Swaps in a nanobody against a Veg family protein

Target, a Veg family protein from Lactobacillaceae: MMLTIDSIKELLKEHVGDRLKIIAQAGRKRKIEHFGVLKEVYPAVFIVDLDKESDSFERISYSYRDVLTKDIELIFSE

Starting nanobody (VHH), numbered sequentially along the chain: EVQLVESGGGLVQAGGSLRLSCVASGITLRSRLMAWYRQPPGNERDWVATILGRATKYADSVKGRFTVSRDNAKNTLYLQMNSLEPEDTATYYCWDFSDDIWGQGTLVTVSS

This is the structural model for those sequences.
């Protein structure tokens, strides 16, 4: 049995409010790092407030499938 | 050059306890999505537990008896197994999701 969407969702619920780094694919051999806070975990998506340069944030949704496919990687502070 | 090496398996009586270790080299385990799987004799590999940061999730069959933890200073993932039953007999593997790396496994035999 492999990692599932439900497993990712349950794990993420425990990190709501935590800071994280998101490593996203940006094309062949390129990755972009984003920093932010995991805000909400919904049935189909989770919401992150990504840090921006002007002390503001950008609210972005990601699917749990994006984690399974490694389109994004989530790194939580411990 | 990335390796995961499990250890701590052995023969134990039902009701007993064991702690398995998974030592990583070539990567830092901190904050990575890691899991434990087991393969009973003659059966397919079954999921046991997953850890992502401080969050953990367990298969129903081991919930309350097994605990996964991580020691970042030793770059080691642990599986504490309590109240062992013969059905827990299996080769146990640790797994790193990011690089899809498996260890060689460590055999746990639980006698009645």
């Amino acid at each position: 049995m492999m990692l599932t969407i439900d497993s990712i969702k349950e794990l993420l619920k425990e990190h709501v409010g935590d800071r994280l780094k998101i490593i996203a694919q940006a094309g062949r051999k390129r990755k972009i790092e984003h920093f932010g806070v995991l805000k909400e975990v919904y049935p189909a998506v989770f919401i992150v407030d990504l840090d921006k340069e002007s002390d503001s944030f950008e609210r972005i949704s990601y699917s749990y499938r994006d984690v399974l496919t490694k389109d994004i990687e989530l790194i939580f502070s411990e | 050059e990335v390796q995961l090496v499990e250890s701590g398996g052995g023969l134990v009586q039902a009701g007993g306890s064991l702690r398995l270790s998974c030592v990583a080299s070539g990567i830092t385990l901190r904050s990575r999505l890691m899991a434990w799987y087991r393969q009973p004799p003659g059966n397919e590999r079954d999921w046991v537990a997953t850890i992502l940061g401080r969050a953990t999730k367990y298969a129903d069959s081991v919930k309350g008896r097994f605990t996964v933890s991580r020691d970042n200073a030793k770059n080691t993932l642990y599986l504490q197994m309590n109240s062992l039953e013969p059905e827990d007999t299996a080769t146990y593997y640790c797994w790193d999701f990011s690089d899809d790396i498996w260890g060689q496994g460590t055999l746990v035999t639980v006698s009645s």

Every structure and binding outcome here comes from prediction, and nothing was measured.

1. Asp100→Trp replaced a CDR3 residue that only grazed target Lys70. The mutant was a far poorer predicted binder than the parent, here the starting nanobody, and could not be docked reliably. So little contact hardly explains this, though the bulky indole may have disturbed the loop.

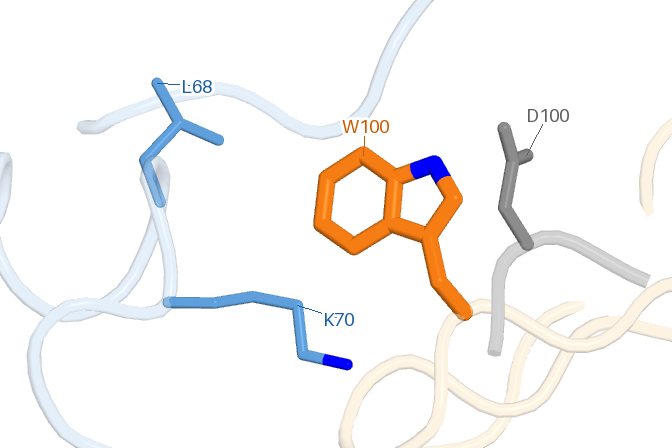
Asp100→Trp near target Leu68 and Lys70, with the old side chain gray, the new one orange and target residues blue. Only one of the repeated predictions is pictured each time, with dashes for its possible hydrogen bonds; the description keeps to bonds found in a majority of the models.

2. Ala55→Gly removed a CDR2 methyl that rested against target Leu11 and Glu14. The swap was computed to be unfavorable. Gly55 and binder Arg54 each gained a backbone hydrogen bond to target His15, but in this parent these apparently did not repay the lost packing.

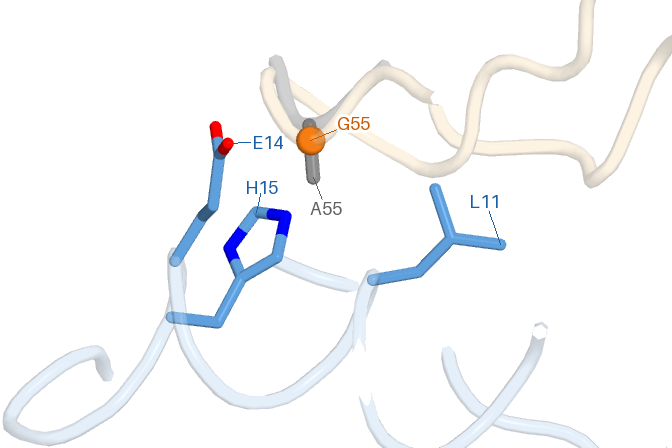
Ala55→Gly beside target Leu11, Glu14 and His15.

3. Leu33→Phe/Gly53→Pro/Asp100→Glu altered all three CDRs. Leu33 had leaned on target Leu3, Gly53 had skimmed His15 and Glu78, and Asp100 had brushed Lys70. The mutant scored far below the parent, with no dependable binding mode. The larger ring or the rigid proline could have been responsible, but neither was tested alone.

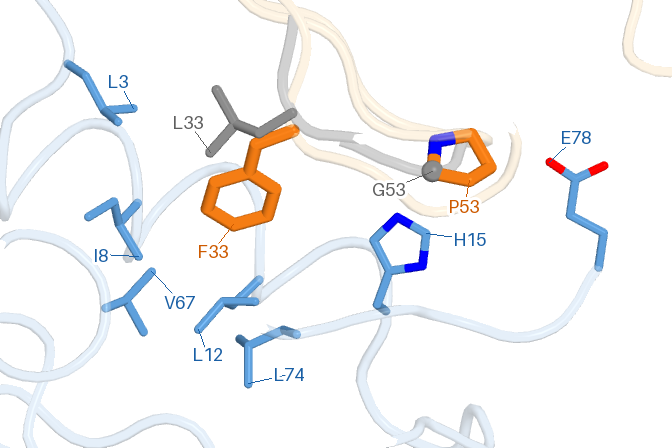
Leu33→Phe/Gly53→Pro, with target residues including Leu3, His15 and Glu78.

4. Ala55→Thr enlarged the CDR2 side chain lying against target Leu11 and Glu14. It was predicted to diminish binding sharply, and no convincing complex emerged. There was probably too little room beside the target helix for a β-branched residue.

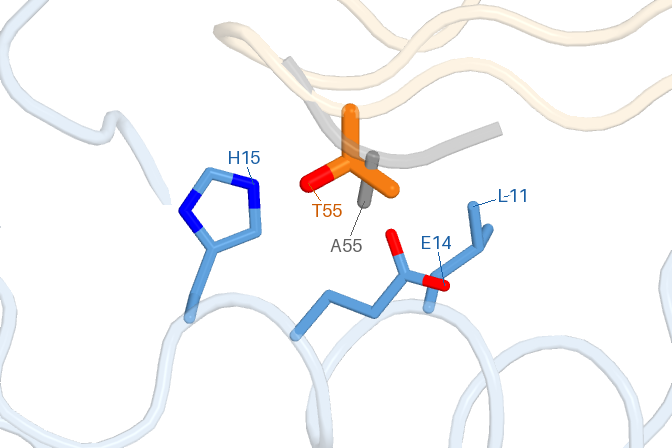
Ala55→Thr next to target Leu11, Glu14 and His15.

5. Ser31→Thr/Lys57→Ala/Ser98→Arg changed one residue in each CDR. Ser31 had hydrogen-bonded to target Glu78 and the Phe76 backbone, Lys57 had touched Ser7, and Ser98 had hydrogen-bonded to Lys70 and Glu73. The mutant was a better predicted binder and became the parent. Thr31 traded its hydrogen bonds for packing against target Ile75, and Ala57 settled against Glu10 and Leu11. Arg98 kept the backbone bond to Lys70 and formed a salt bridge with Glu73, while binder Leu52 lost touch with target Leu11. The new packing and charge pair plausibly helped, though the credit could not be divided.

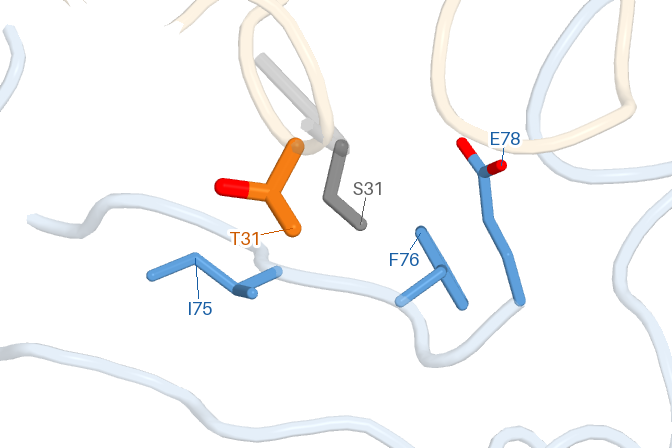
Ser31→Thr alongside target Ile75, Phe76 and Glu78.

6. Arg54→Gln neutralized a CDR2 residue that had a salt bridge to target Asp18 and a hydrogen bond to the Glu14 backbone. The swap was expected to reduce affinity. Gln54 made only glancing contact with target Glu14 and His15, suggesting that arginine's reach and charge both mattered.

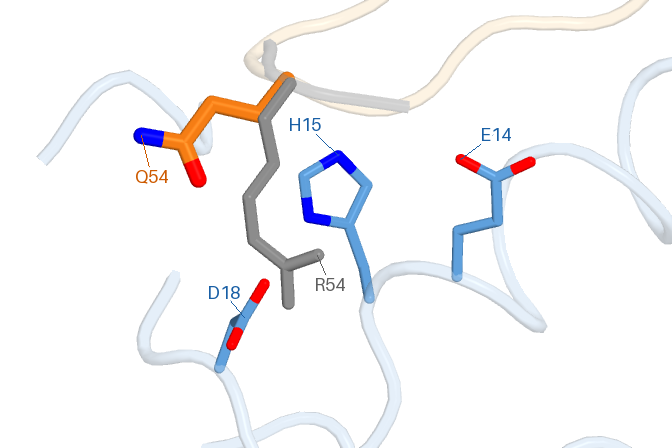
Arg54→Gln with target Glu14, His15 and Asp18.

7. Thr56→Lys added a charge at a CDR2 position whose backbone hydrogen-bonded to target Glu14. The mutant scored about level with the parent and was not kept. Lys56 lacked that bond and merely brushed target Leu11 and Glu14, so being near an acid did not produce a salt bridge.

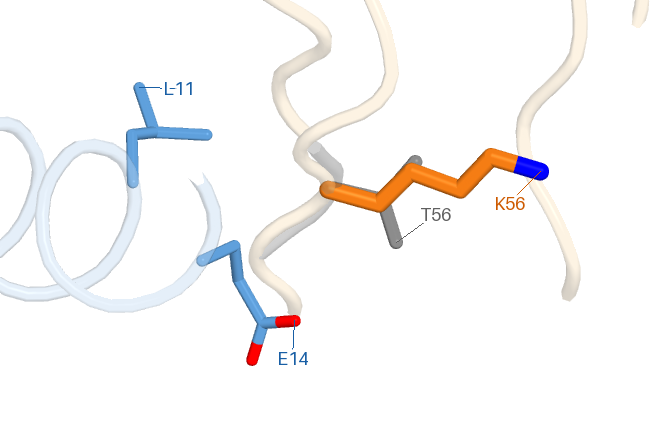
Thr56→Lys near target Leu11 and Glu14.

8. Arg98→Leu replaced the CDR3 residue that formed a salt bridge with target Glu73 and a backbone hydrogen bond with Lys70. It was computed to be unfavorable. Leu98 retained the backbone bond and lay against both target residues, but nonpolar contact seemingly could not replace the charge pair.

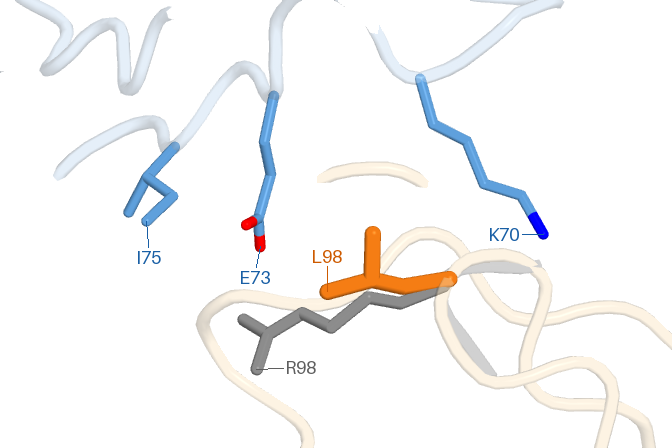
Arg98→Leu beside target Lys70, Glu73 and Ile75.

9. Leu33→Tyr put an aromatic ring at the CDR1 position touching target Leu3. The mutant was a much poorer predicted binder. Tyr33 still met Leu3 and also reached target Leu11, so the contacts alone did not explain the drop. Its bulk and hydroxyl may have fitted badly among these leucines.

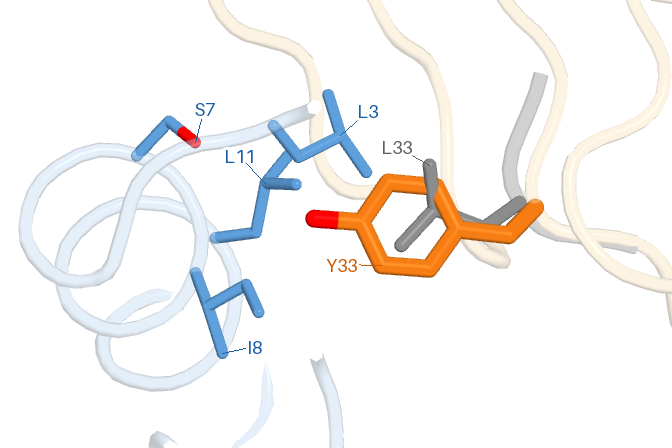
Leu33→Tyr among target Leu3, Ser7, Ile8 and Leu11.

10. Arg98→Asp reversed the charge of the CDR3 residue paired with target Glu73 and bonded to Lys70. It was predicted to diminish binding greatly. Asp98 lost both interactions and hardly reached Lys70, although binder Leu52 regained target Leu11. Repulsion from Glu73 would explain why an acid fared worse than neutral leucine.

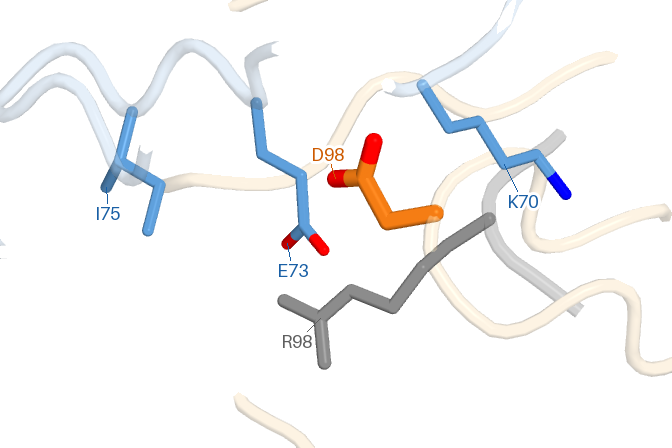
Arg98→Asp with target Lys70, Glu73 and Ile75.

11. Arg30→Lys/Leu52→Ser/Arg54→His changed CDR1 and CDR2. Arg30 had grazed target Glu78, Leu52 had rested on Phe76 with a backbone bond to His15, and Arg54 had engaged Glu14 and Asp18. The mutant scored far below the parent, and its pose shifted. Lys30 made no lasting contact, Ser52 hydrogen-bonded to the target's Leu74 backbone, and His54 bonded to Asp18 and the Ser77 backbone while touching Phe76. Other contacts formed, but binder Thr31 and Leu33 left target Ile75 and Leu3. Losing a hydrophobic anchor and a salt bridge together may have let the nanobody slide.

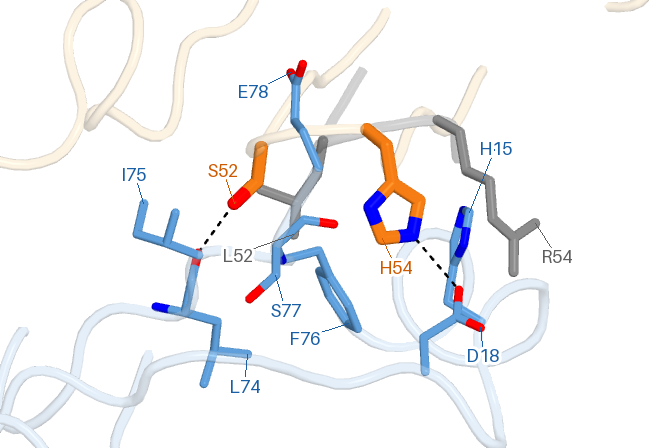
Leu52→Ser/Arg54→His, with target residues including His15, Asp18, Leu74, Phe76 and Ser77.

12. Leu52→Ile moved the branch point of the CDR2 residue that lay against target Phe76 and backbone-bonded to His15. The swap was expected to reduce affinity substantially. Ile52 kept both contacts and added target Leu11, leaving no obvious explanation. Branching close to the backbone perhaps strained the fit.

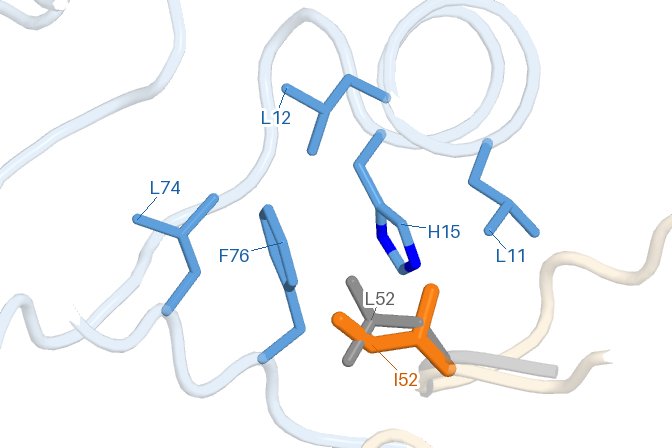
Leu52→Ile among target Leu11, Leu12, His15, Leu74 and Phe76.

13. Leu52→Tyr placed a ring at the same site, by target Phe76 and His15. The mutant was a poorer predicted binder. Tyr52 preserved those contacts, reached target Leu11 and hydrogen-bonded to the Leu74 backbone. However, binder Tyr37 lost its bond to the target's Met2 backbone and binder Ala57 lost Leu11, so accommodating the ring may have loosened contacts elsewhere.

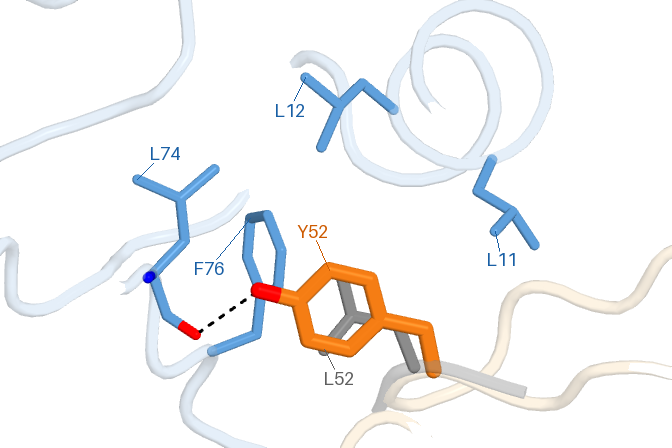
Leu52→Tyr among target Leu11, Leu12, Leu74 and Phe76.

14. Ala57→Phe/Phe97→Leu/Asp100→Tyr altered CDR2 and CDR3. Ala57 had sat against target Glu10 and Leu11, Phe97 had contacted Leu3, Leu68 and Lys70, and Asp100 had grazed Lys70. The combination was computed to be strongly unfavorable and gave no trustworthy complex. Crowding at 57 or 100 and reduced packing at 97 were all possible causes.

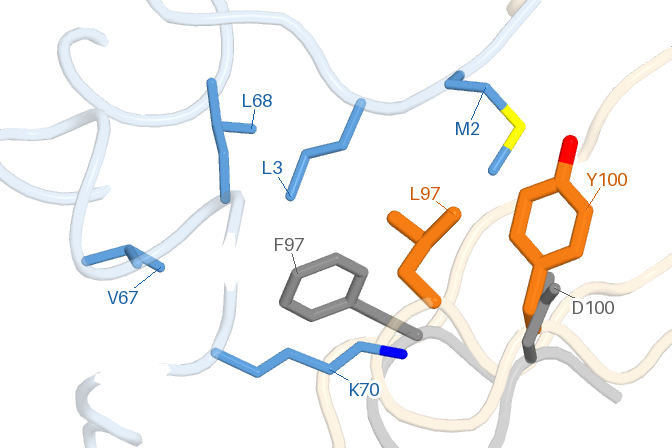
Phe97→Leu/Asp100→Tyr, overlaid on the parent's pose, with target Met2, Leu3, Val67, Leu68 and Lys70.

15. Ala55→Gly was tried in the parent carrying Thr31, Ala57 and Arg98, where Ala55 touched target Leu11, Glu14 and His15. This time it was predicted to boost binding, and the mutant became the parent. As in mutant 2, Gly55 and Arg54 gained backbone bonds to target His15, but now binder Thr50 also picked up target Leu3 and Leu52 recovered Leu11. Removing the methyl may have let CDR2 settle closer, a benefit that apparently depended on the earlier swaps.

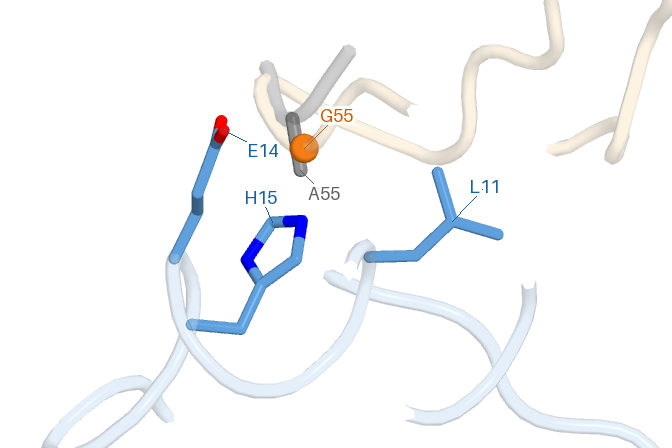
Ala55→Gly in the triple mutant, beside target Leu11, Glu14 and His15.

16. Ala57→Pro/Tyr58→Phe/Phe97→Ala changed CDR2 and CDR3. Ala57 had contacted target Ser7, Glu10 and Leu11, Tyr58 had skimmed Glu10, and Phe97 had nestled among Leu3, Val67, Leu68 and Lys70. The mutant scored far below the parent and could not be placed with confidence. Stripping the ring from that hydrophobic patch was a likely cause, though proline could also have distorted CDR2.

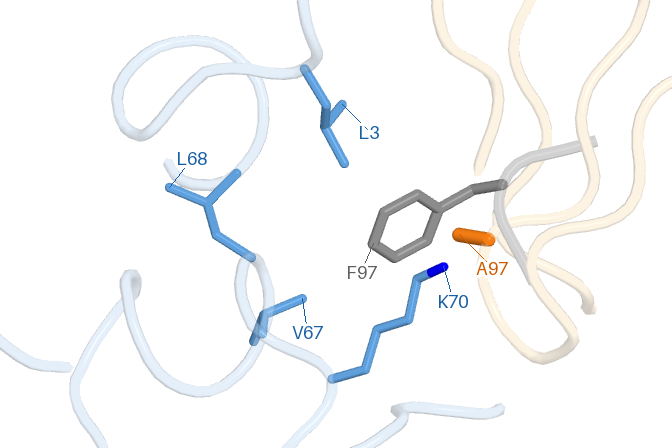
Phe97→Ala by target Leu3, Val67, Leu68 and Lys70.

The best design was mutant 15, carrying Ser31→Thr/Ala55→Gly/Lys57→Ala/Ser98→Arg. It was a far better predicted binder than the starting nanobody, with an interface modelled at moderate confidence.

Final sequence: EVQLVESGGGLVQAGGSLRLSCVASGITLRTRLMAWYRQPPGNERDWVATILGRGTAYADSVKGRFTVSRDNAKNTLYLQMNSLEPEDTATYYCWDFRDDIWGQGTLVTVSS

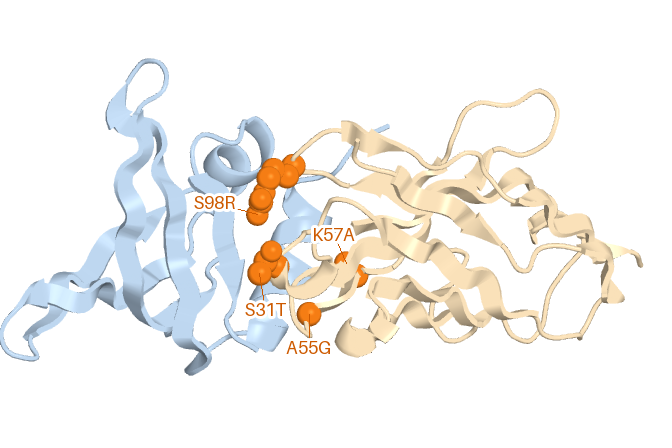
The final complex, with the target pale blue, the binder pale orange and side chains that differ from the start as orange spheres.

For this target, the predictions favor closely fitted hydrophobic side chains flanked by two salt bridges. Binder Leu33 covers target Leu3, Leu52 meets Leu11 and Phe76, and Phe97 lies among Leu3, Val67, Leu68 and Lys70, although Phe97 was only ever changed alongside other residues. Arginines at binder positions 54 and 98 suit target Asp18 and Glu73. Framework Tyr37, never varied, holds the target's N-terminal methionines.

Along the target helix, the predictions favor small residues, namely Ala57 and Gly55, with glycine preferred only once Thr31, Ala57 and Arg98 were present. They disfavor tyrosine at 33 or 52, β-branching at 52 or 55, tryptophan at 100, glutamine at 54, and leucine or especially aspartate at 98. Extra contacts alone did not make a better predicted binder, and a swap that was unfavorable in one parent could be favorable in another.